Tuning an antibody against the stress protein CsbD

The target is general stress protein CsbD from Bacteroidota: MKEYELKIECSWDEVKEMLQEIEIDLTDEDLAYEQGQEKELLDRLSRKLNISVPEVKAWIESVSHNRGVAG

The starting antibody Fv, numbered sequentially along each chain, is: VH: EVTLKESGPALVKPTQTLTLTCTFSGFDLNLPVAQAGWIRQPPGKALEWLANIDYKDNKYYNPSLKNRLTISKDTSKNQVVLTMTNMDPVDTATYYCAREFTKYFNVWGQGTMVTVSS VL: DIQMTQSPSSLSASVGDRVTITCLASEDIGIWLAWYQQKPGKAPKLLIYAADILESGVPSRFSGSGSGTDYTLTISSLQPEDFATYYCQQSDSDSWTFGGGTKVEIK

Every structure and outcome here is a computed prediction, and none has been measured in an experiment.

Problem: Trial 1 changes heavy Leu29 to Phe, heavy Gln35 to Arg and light Glu55 to Gln. The leucine has no stable target contact, the glutamine grazes target Leu49, and the glutamate grazes target Ser62. Would these mutations tighten or loosen the predicted grip?

Solution: Tighten it, and this becomes the working design. Heavy Arg35 forms a salt bridge with target Glu23, heavy Phe29 rests against target Asn50, and heavy Asn30 gains a backbone hydrogen bond to that same asparagine. Light Gln55 still only grazes the target, while light Ile31 loses target Ile22. The charge pair and added packing plausibly help, though no mutation can take the credit alone.

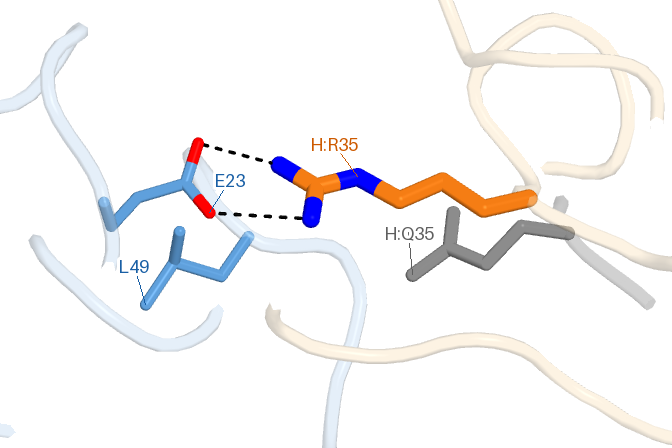
Heavy Gln35 to Arg near target Glu23 and Leu49, with the old side chain gray, the new one orange and the target residues blue. Here and below, any dashes link polar atoms that lie close in one sampled model; a bond that most other predictions lack is treated as absent in the text.

Problem: Trial 2 changes heavy Tyr55 to Trp, heavy Arg99 to Gln and light Tyr49 to Phe. The old residues respectively hydrogen-bond to target Asp25, form a salt bridge with target Glu55 and lie against target Trp59. Does predicted binding rise?

Solution: No, it falls sharply, and the working design stays. The antibody cannot be placed reliably on the target. Removing the hydroxyl and positive charge that serve two acidic partners may be costly, but the three effects cannot be separated.

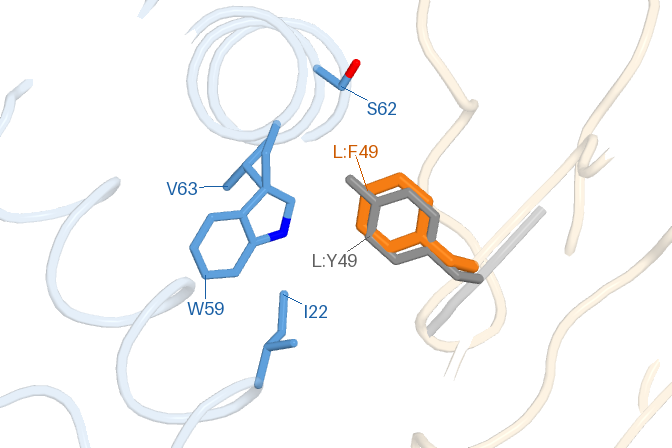
Light Tyr49 to Phe near target Ile22, Trp59, Ser62 and Val63.

Problem: Trial 3 changes only light Tyr49 to Val, replacing a ring that lies against target Trp59. Would the predictions prefer this variant to the working design?

Solution: No, the working design is expected to bind better. Light Val49 makes no lasting target contact, probably because it is too short to reach the tryptophan.

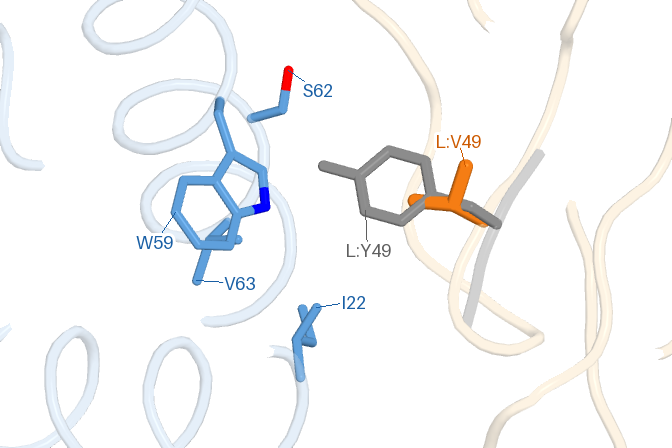
Light Tyr49 to Val near target Ile22, Trp59, Ser62 and Val63.

Problem: Trial 4 changes heavy Val33 to Asn, at a position that sits against target Asn50. Does this reduce the modelled affinity?

Solution: No, modelled affinity increases, and the mutation joins the working design. Heavy Asn33 touches the same target residue. A polar amide may be a better neighbor for another amide than valine's methyl groups are, although no new hydrogen bond appears.

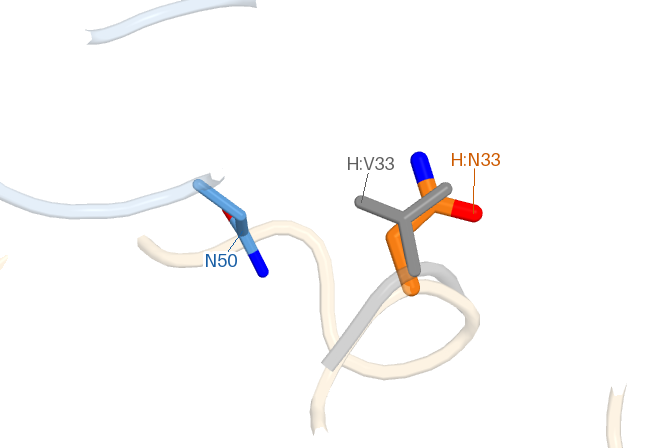
Heavy Val33 to Asn beside target Asn50.

Problem: Trial 5 changes heavy Asn30 to Ala, light Tyr49 to Ser and light Ile53 to His. The asparagine makes a backbone hydrogen bond to target Asn50, the tyrosine meets target Trp59, and the isoleucine nestles against target Met18, Ser62 and Asn66. Which way does computed affinity move?

Solution: Far downward, so none is kept. Heavy Ala30 only brushes target Asn50, light Ser49 loses steady contact, and light His53 lies against target Val63 and Asn66. Light Ile31 also loses target Glu21, and light Asp52 loses its hydrogen bonds to target Asn66. Disrupted packing across the light chain's patch is a likely contributor.

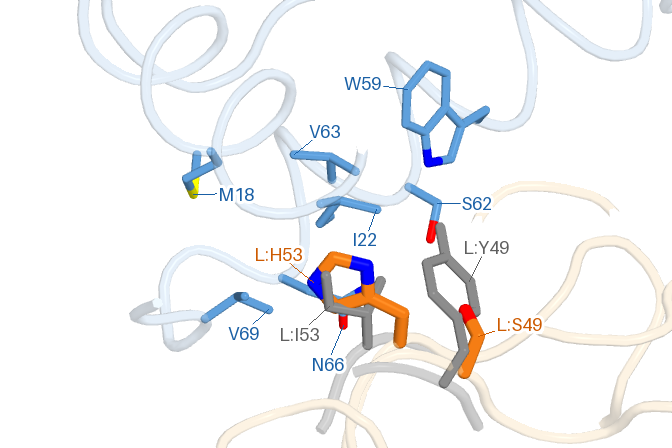
Light Ile53 to His and light Tyr49 to Ser near target Met18, Trp59, Ser62, Val63 and Asn66.

Problem: Trial 6 changes light Ile29 to Val, trimming a side chain with no stable target contact. Would that tighten or loosen the predicted grip?

Solution: Neither, likely, and the working design keeps isoleucine. The valine also lacks a steady partner on the target, so the missing carbon probably matters little.

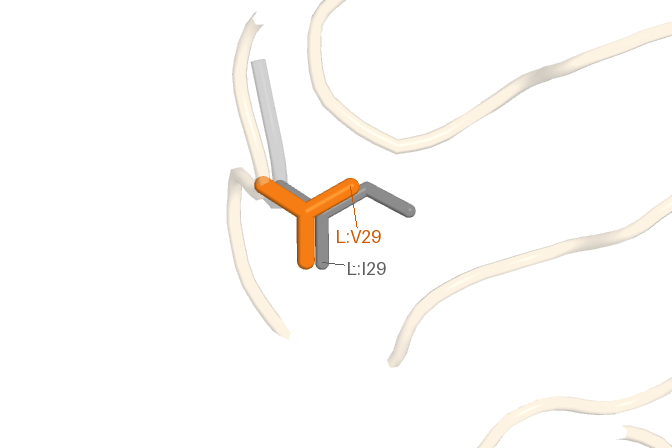
Light Ile29 to Val, with no target residue close enough to show.

Problem: Trial 7 changes heavy Ala34 to Gly, light Asp52 to Gly and light Ser56 to Ile. The alanine grazes target Asn50, the aspartate makes backbone and side-chain hydrogen bonds with target Asn66, and the serine skims target Ala58 and Ser62. Does computed binding rise?

Solution: No, it drops steeply, and the set is discarded. Heavy Gly34 still grazes target Asn50, which gains contacts from heavy Phe27, Asp28 and Leu31, and light Ile56 settles against target Ala58. But light Gly52 only brushes target Asn66 and Val69, heavy Phe27 loses target Ser52, and heavy Tyr55 loses its bond to target Asp25. Lost hydrogen bonds, and loops made floppier by glycine, may outweigh the gains.

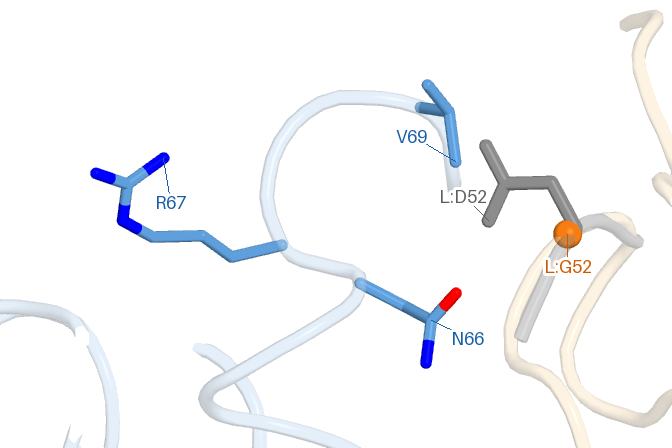
Light Asp52 to Gly near target Asn66, Arg67 and Val69.

Problem: Trial 8 changes heavy Asn33 to His, heavy Arg99 to Tyr and light Ser56 to Glu. The asparagine touches target Asn50, the arginine pairs with target Glu55, and the serine skims target Ala58 and Ser62. In which direction does predicted affinity move?

Solution: Sharply downward, leaving the working design unchanged. No dependable binding arrangement emerges. As in trial 2, the salt-bridging arginine is gone, which makes it a suspect, though other mutations accompany it both times.

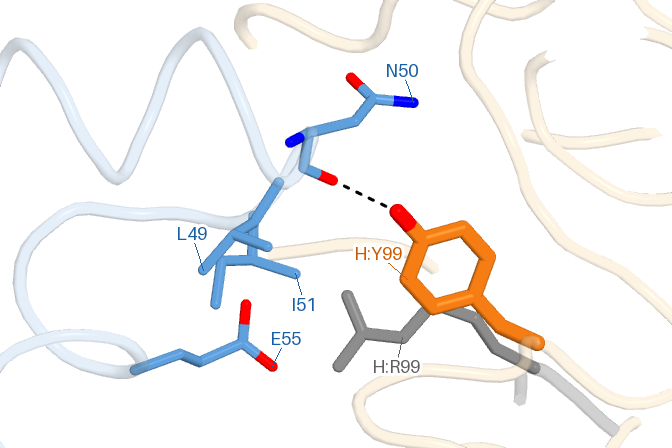
Heavy Arg99 to Tyr near target Leu49, Asn50, Ile51 and Glu55.

Problem: Trial 9 changes heavy Thr102 to Tyr, where the threonine fits against target Ile22 and Trp59. Would this variant be expected to engage the target better than the working design?

Solution: No, the working design is predicted to bind far better. The variant's placement is too uncertain to read contacts from. A large ring probably cannot fit the space that the compact threonine occupies.

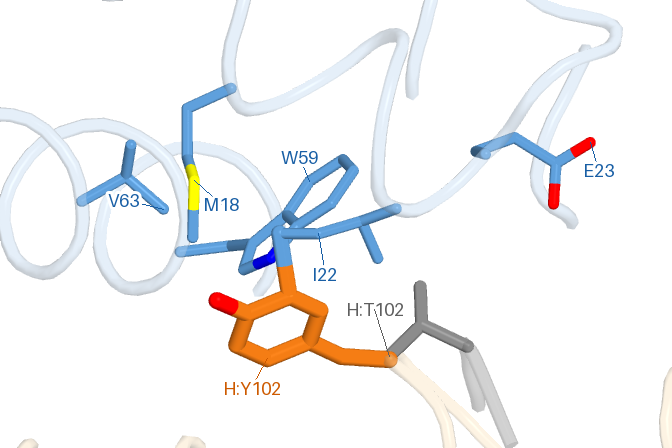
Heavy Thr102 to Tyr near target Met18, Ile22, Glu23, Trp59 and Val63.

Problem: Trial 10 changes heavy Ala34 to Asp, heavy Phe101 to Met and light Leu54 to Thr. The alanine grazes target Asn50, the phenylalanine covers target Leu49, Ile51 and Trp59, and the leucine makes a backbone hydrogen bond to target Ser62. Do these mutations reduce computed affinity?

Solution: Yes, it appears to decrease greatly, and all are dropped. No trustworthy model of the complex results. Taking a flat ring off a hydrophobic patch could be responsible, as could either of the other changes.

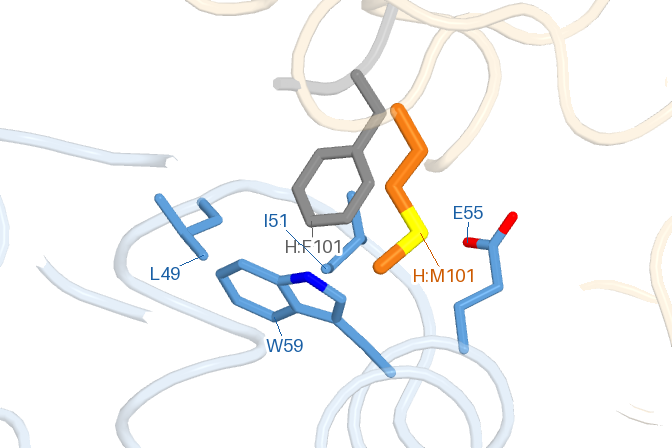
Heavy Phe101 to Met near target Leu49, Ile51, Glu55 and Trp59.

Problem: Trial 11 changes heavy Phe101 to Trp, enlarging the ring that covers target Leu49, Ile51 and Trp59. Would the modelled grip tighten or loosen?

Solution: It loosens considerably, so phenylalanine stays. Heavy Trp101 touches the same residues, but heavy Phe27 loses target Ser52 and light Asp52 loses a hydrogen bond to target Asn66. Extra bulk in the middle may ease the edges of the interface apart.

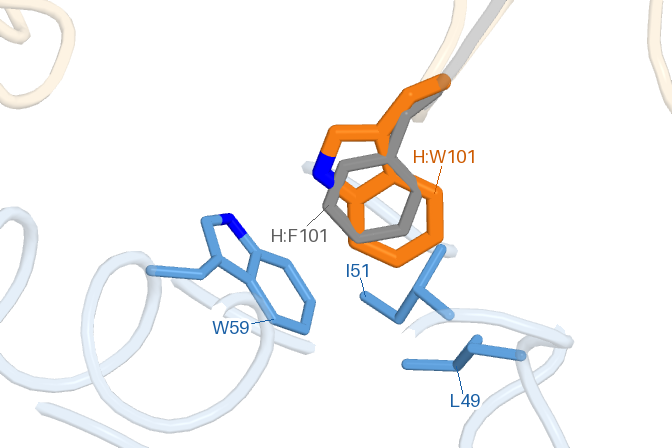
Heavy Phe101 to Trp near target Leu49, Ile51 and Trp59.

Problem: Trial 12 changes heavy Phe29 to Met, heavy Arg35 to Lys and light Ile31 to His. The phenylalanine rests on target Asn50 and Ile51, the arginine pairs with target Glu23, and the isoleucine touches target Glu21. Does predicted binding rise?

Solution: No, it falls a long way, and the working design stands. Heavy Lys35 keeps the salt bridge and light His31 still touches target Glu21. Heavy Met29, however, has no stable contact, and light Asp52 loses a hydrogen bond to target Asn66. The missing ring is a plausible cause, but is not tested alone.

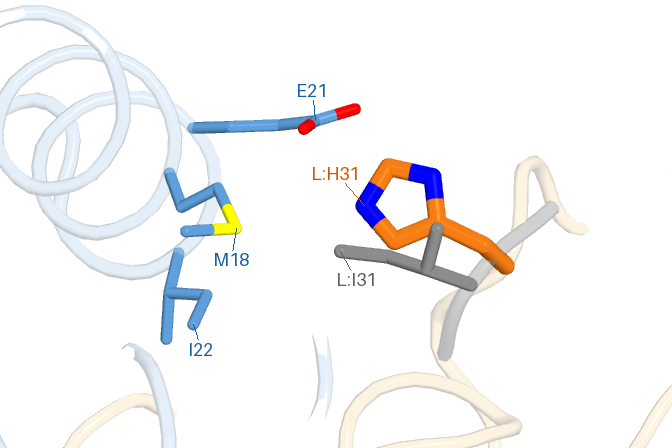
Light Ile31 to His near target Met18, Glu21 and Ile22.

Problem: Trial 13 changes light Asp52 to His, at a position hydrogen-bonded to target Asn66. Which way does modelled affinity move?

Solution: Downward, so aspartate is retained. Light His52 merely brushes target Asn66 and Val69, as glycine does in trial 7. A short carboxylate probably suits the target's amide better than either replacement.

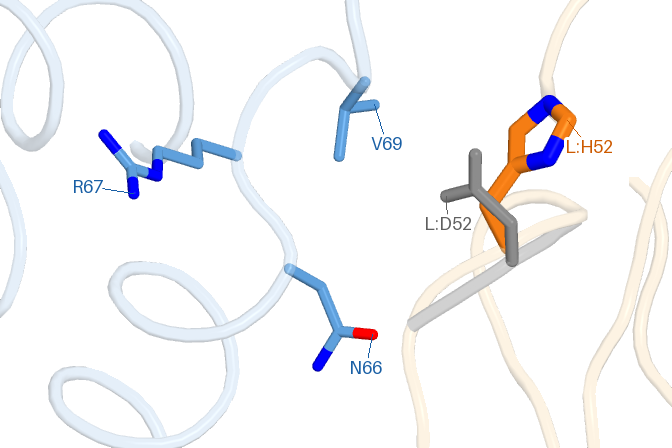
Light Asp52 to His near target Asn66, Arg67 and Val69.

Problem: Trial 14 changes heavy Leu31 to Gln. In the working design, this leucine has no consistent target contact. Would the predictions prefer the variant?

Solution: No, the working design is computed to bind better. Heavy Gln31 has no consistent contact either, but heavy Phe27 loses target Ser52. The effect may be indirect, with leucine helping to shape their shared loop.

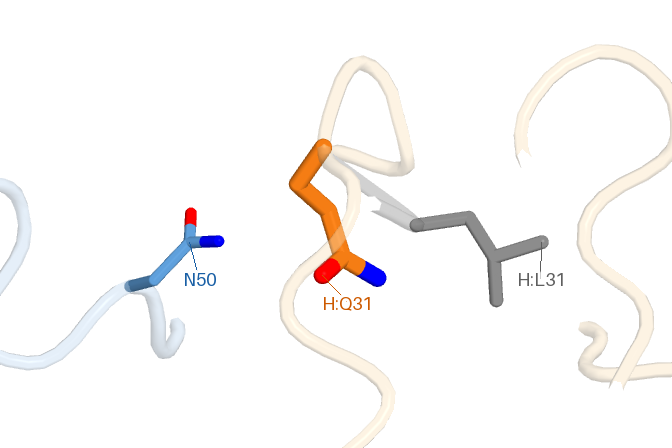
Heavy Leu31 to Gln near target Asn50, with the old antibody overlaid on the new pose.

Problem: Trial 15 changes heavy Ala34 to Lys, where the alanine just reaches target Asn50. Does this reduce predicted affinity?

Solution: Yes, it seems to decrease, and alanine stays. Heavy Lys34 makes the same glancing touch, so the contacts do not explain the loss.

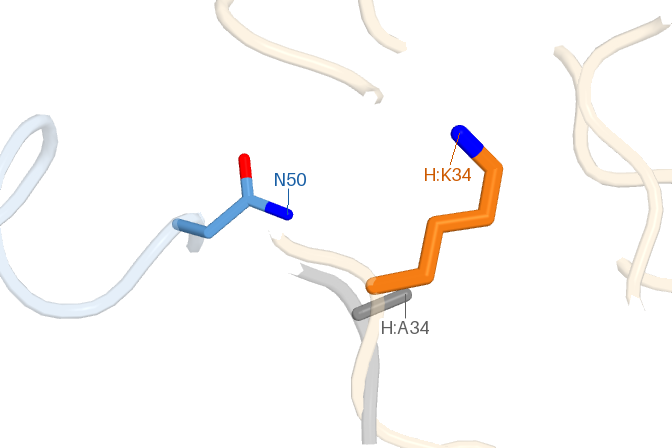
Heavy Ala34 to Lys beside target Asn50.

Problem: Trial 16 changes light Ile53 to Thr, at the position nestled against target Met18, Ser62 and Asn66. Would this tighten or loosen the computed grip?

Solution: Loosen it greatly, so isoleucine remains. Light Thr53 touches and hydrogen-bonds to target Ser62 but loses the other partners, and the antibody shifts. Heavy Arg99 trades its salt bridge for hydrogen bonds to the backbone of target Leu49 and Asn50. Heavy Tyr55 swaps its bond to target Asp25 for contact with target Ile24, and heavy Phe27 loses target Ser52. The isoleucine's nonpolar shape probably helps seat the whole antibody.

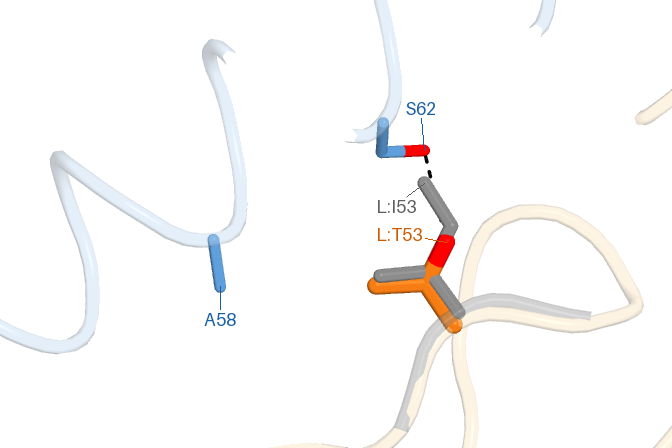
Light Ile53 to Thr near target Ala58 and Ser62, with the old antibody overlaid on the new pose.

Problem: Trial 17 changes heavy Asn106 to Asp, where the asparagine lightly touches target Glu55. Does modelled binding rise?

Solution: Yes, it rises, and the mutation is kept. Heavy Asp106 has no steady target contact, so the contacts leave this gain unexplained.

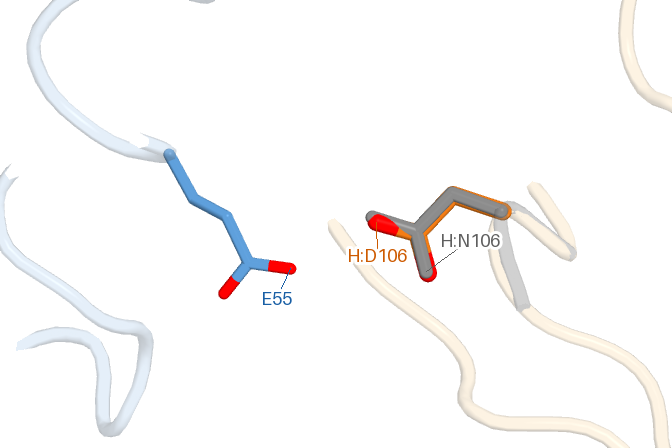
Heavy Asn106 to Asp near target Glu55.

The best design overall carries heavy Leu29 to Phe, Val33 to Asn, Gln35 to Arg and Asn106 to Asp, plus light Glu55 to Gln. It is predicted to bind far better than the start, with moderate confidence in the modelled interface.

Its sequence is: VH: EVTLKESGPALVKPTQTLTLTCTFSGFDFNLPNARAGWIRQPPGKALEWLANIDYKDNKYYNPSLKNRLTISKDTSKNQVVLTMTNMDPVDTATYYCAREFTKYFDVWGQGTMVTVSS VL: DIQMTQSPSSLSASVGDRVTITCLASEDIGIWLAWYQQKPGKAPKLLIYAADILQSGVPSRFSGSGSGTDYTLTISSLQPEDFATYYCQQSDSDSWTFGGGTKVEIK

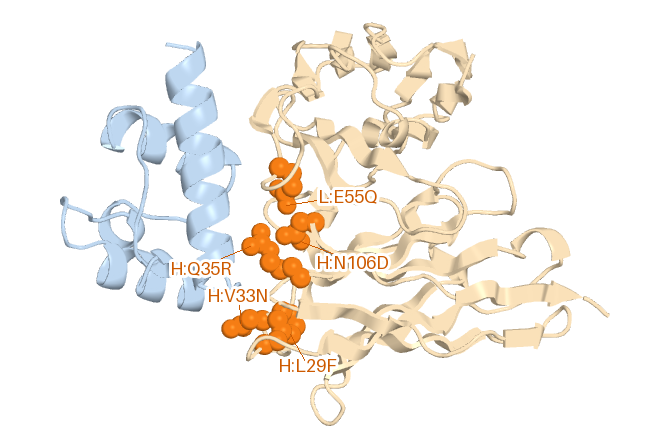
The final complex, with the target pale blue, the antibody pale orange and the side chains that differ from the start as orange spheres.

Against CsbD, the predictions favor a closely fitted hydrophobic center. Heavy Phe101 covers target Leu49, Ile51 and Trp59, compact heavy Thr102 meets target Ile22 and Trp59, and the ring of light Tyr49 reaches that same tryptophan. Branched, nonpolar light Ile53 sits against target Met18, Ser62 and Asn66.

Around that center, they favor matched polar partners: positive heavy Arg35 and Arg99 for target Glu23 and Glu55, heavy Tyr55 for target Asp25, and light Asp52 for target Asn66. Target Asn50 is met by aromatic heavy Phe29 and polar heavy Asn30, with asparagine preferred to valine at nearby heavy position 33. Among these, only light position 52 and heavy position 33 are tested by single mutations. Aspartate is also favored at heavy position 106, for reasons that remain unclear.

The predictions argue against enlarging heavy Phe101 or Thr102, shortening light Tyr49, charging heavy Ala34, or making light Ile53 or heavy Leu31 polar. More tentatively, they also argue against giving up the charge of heavy Arg99.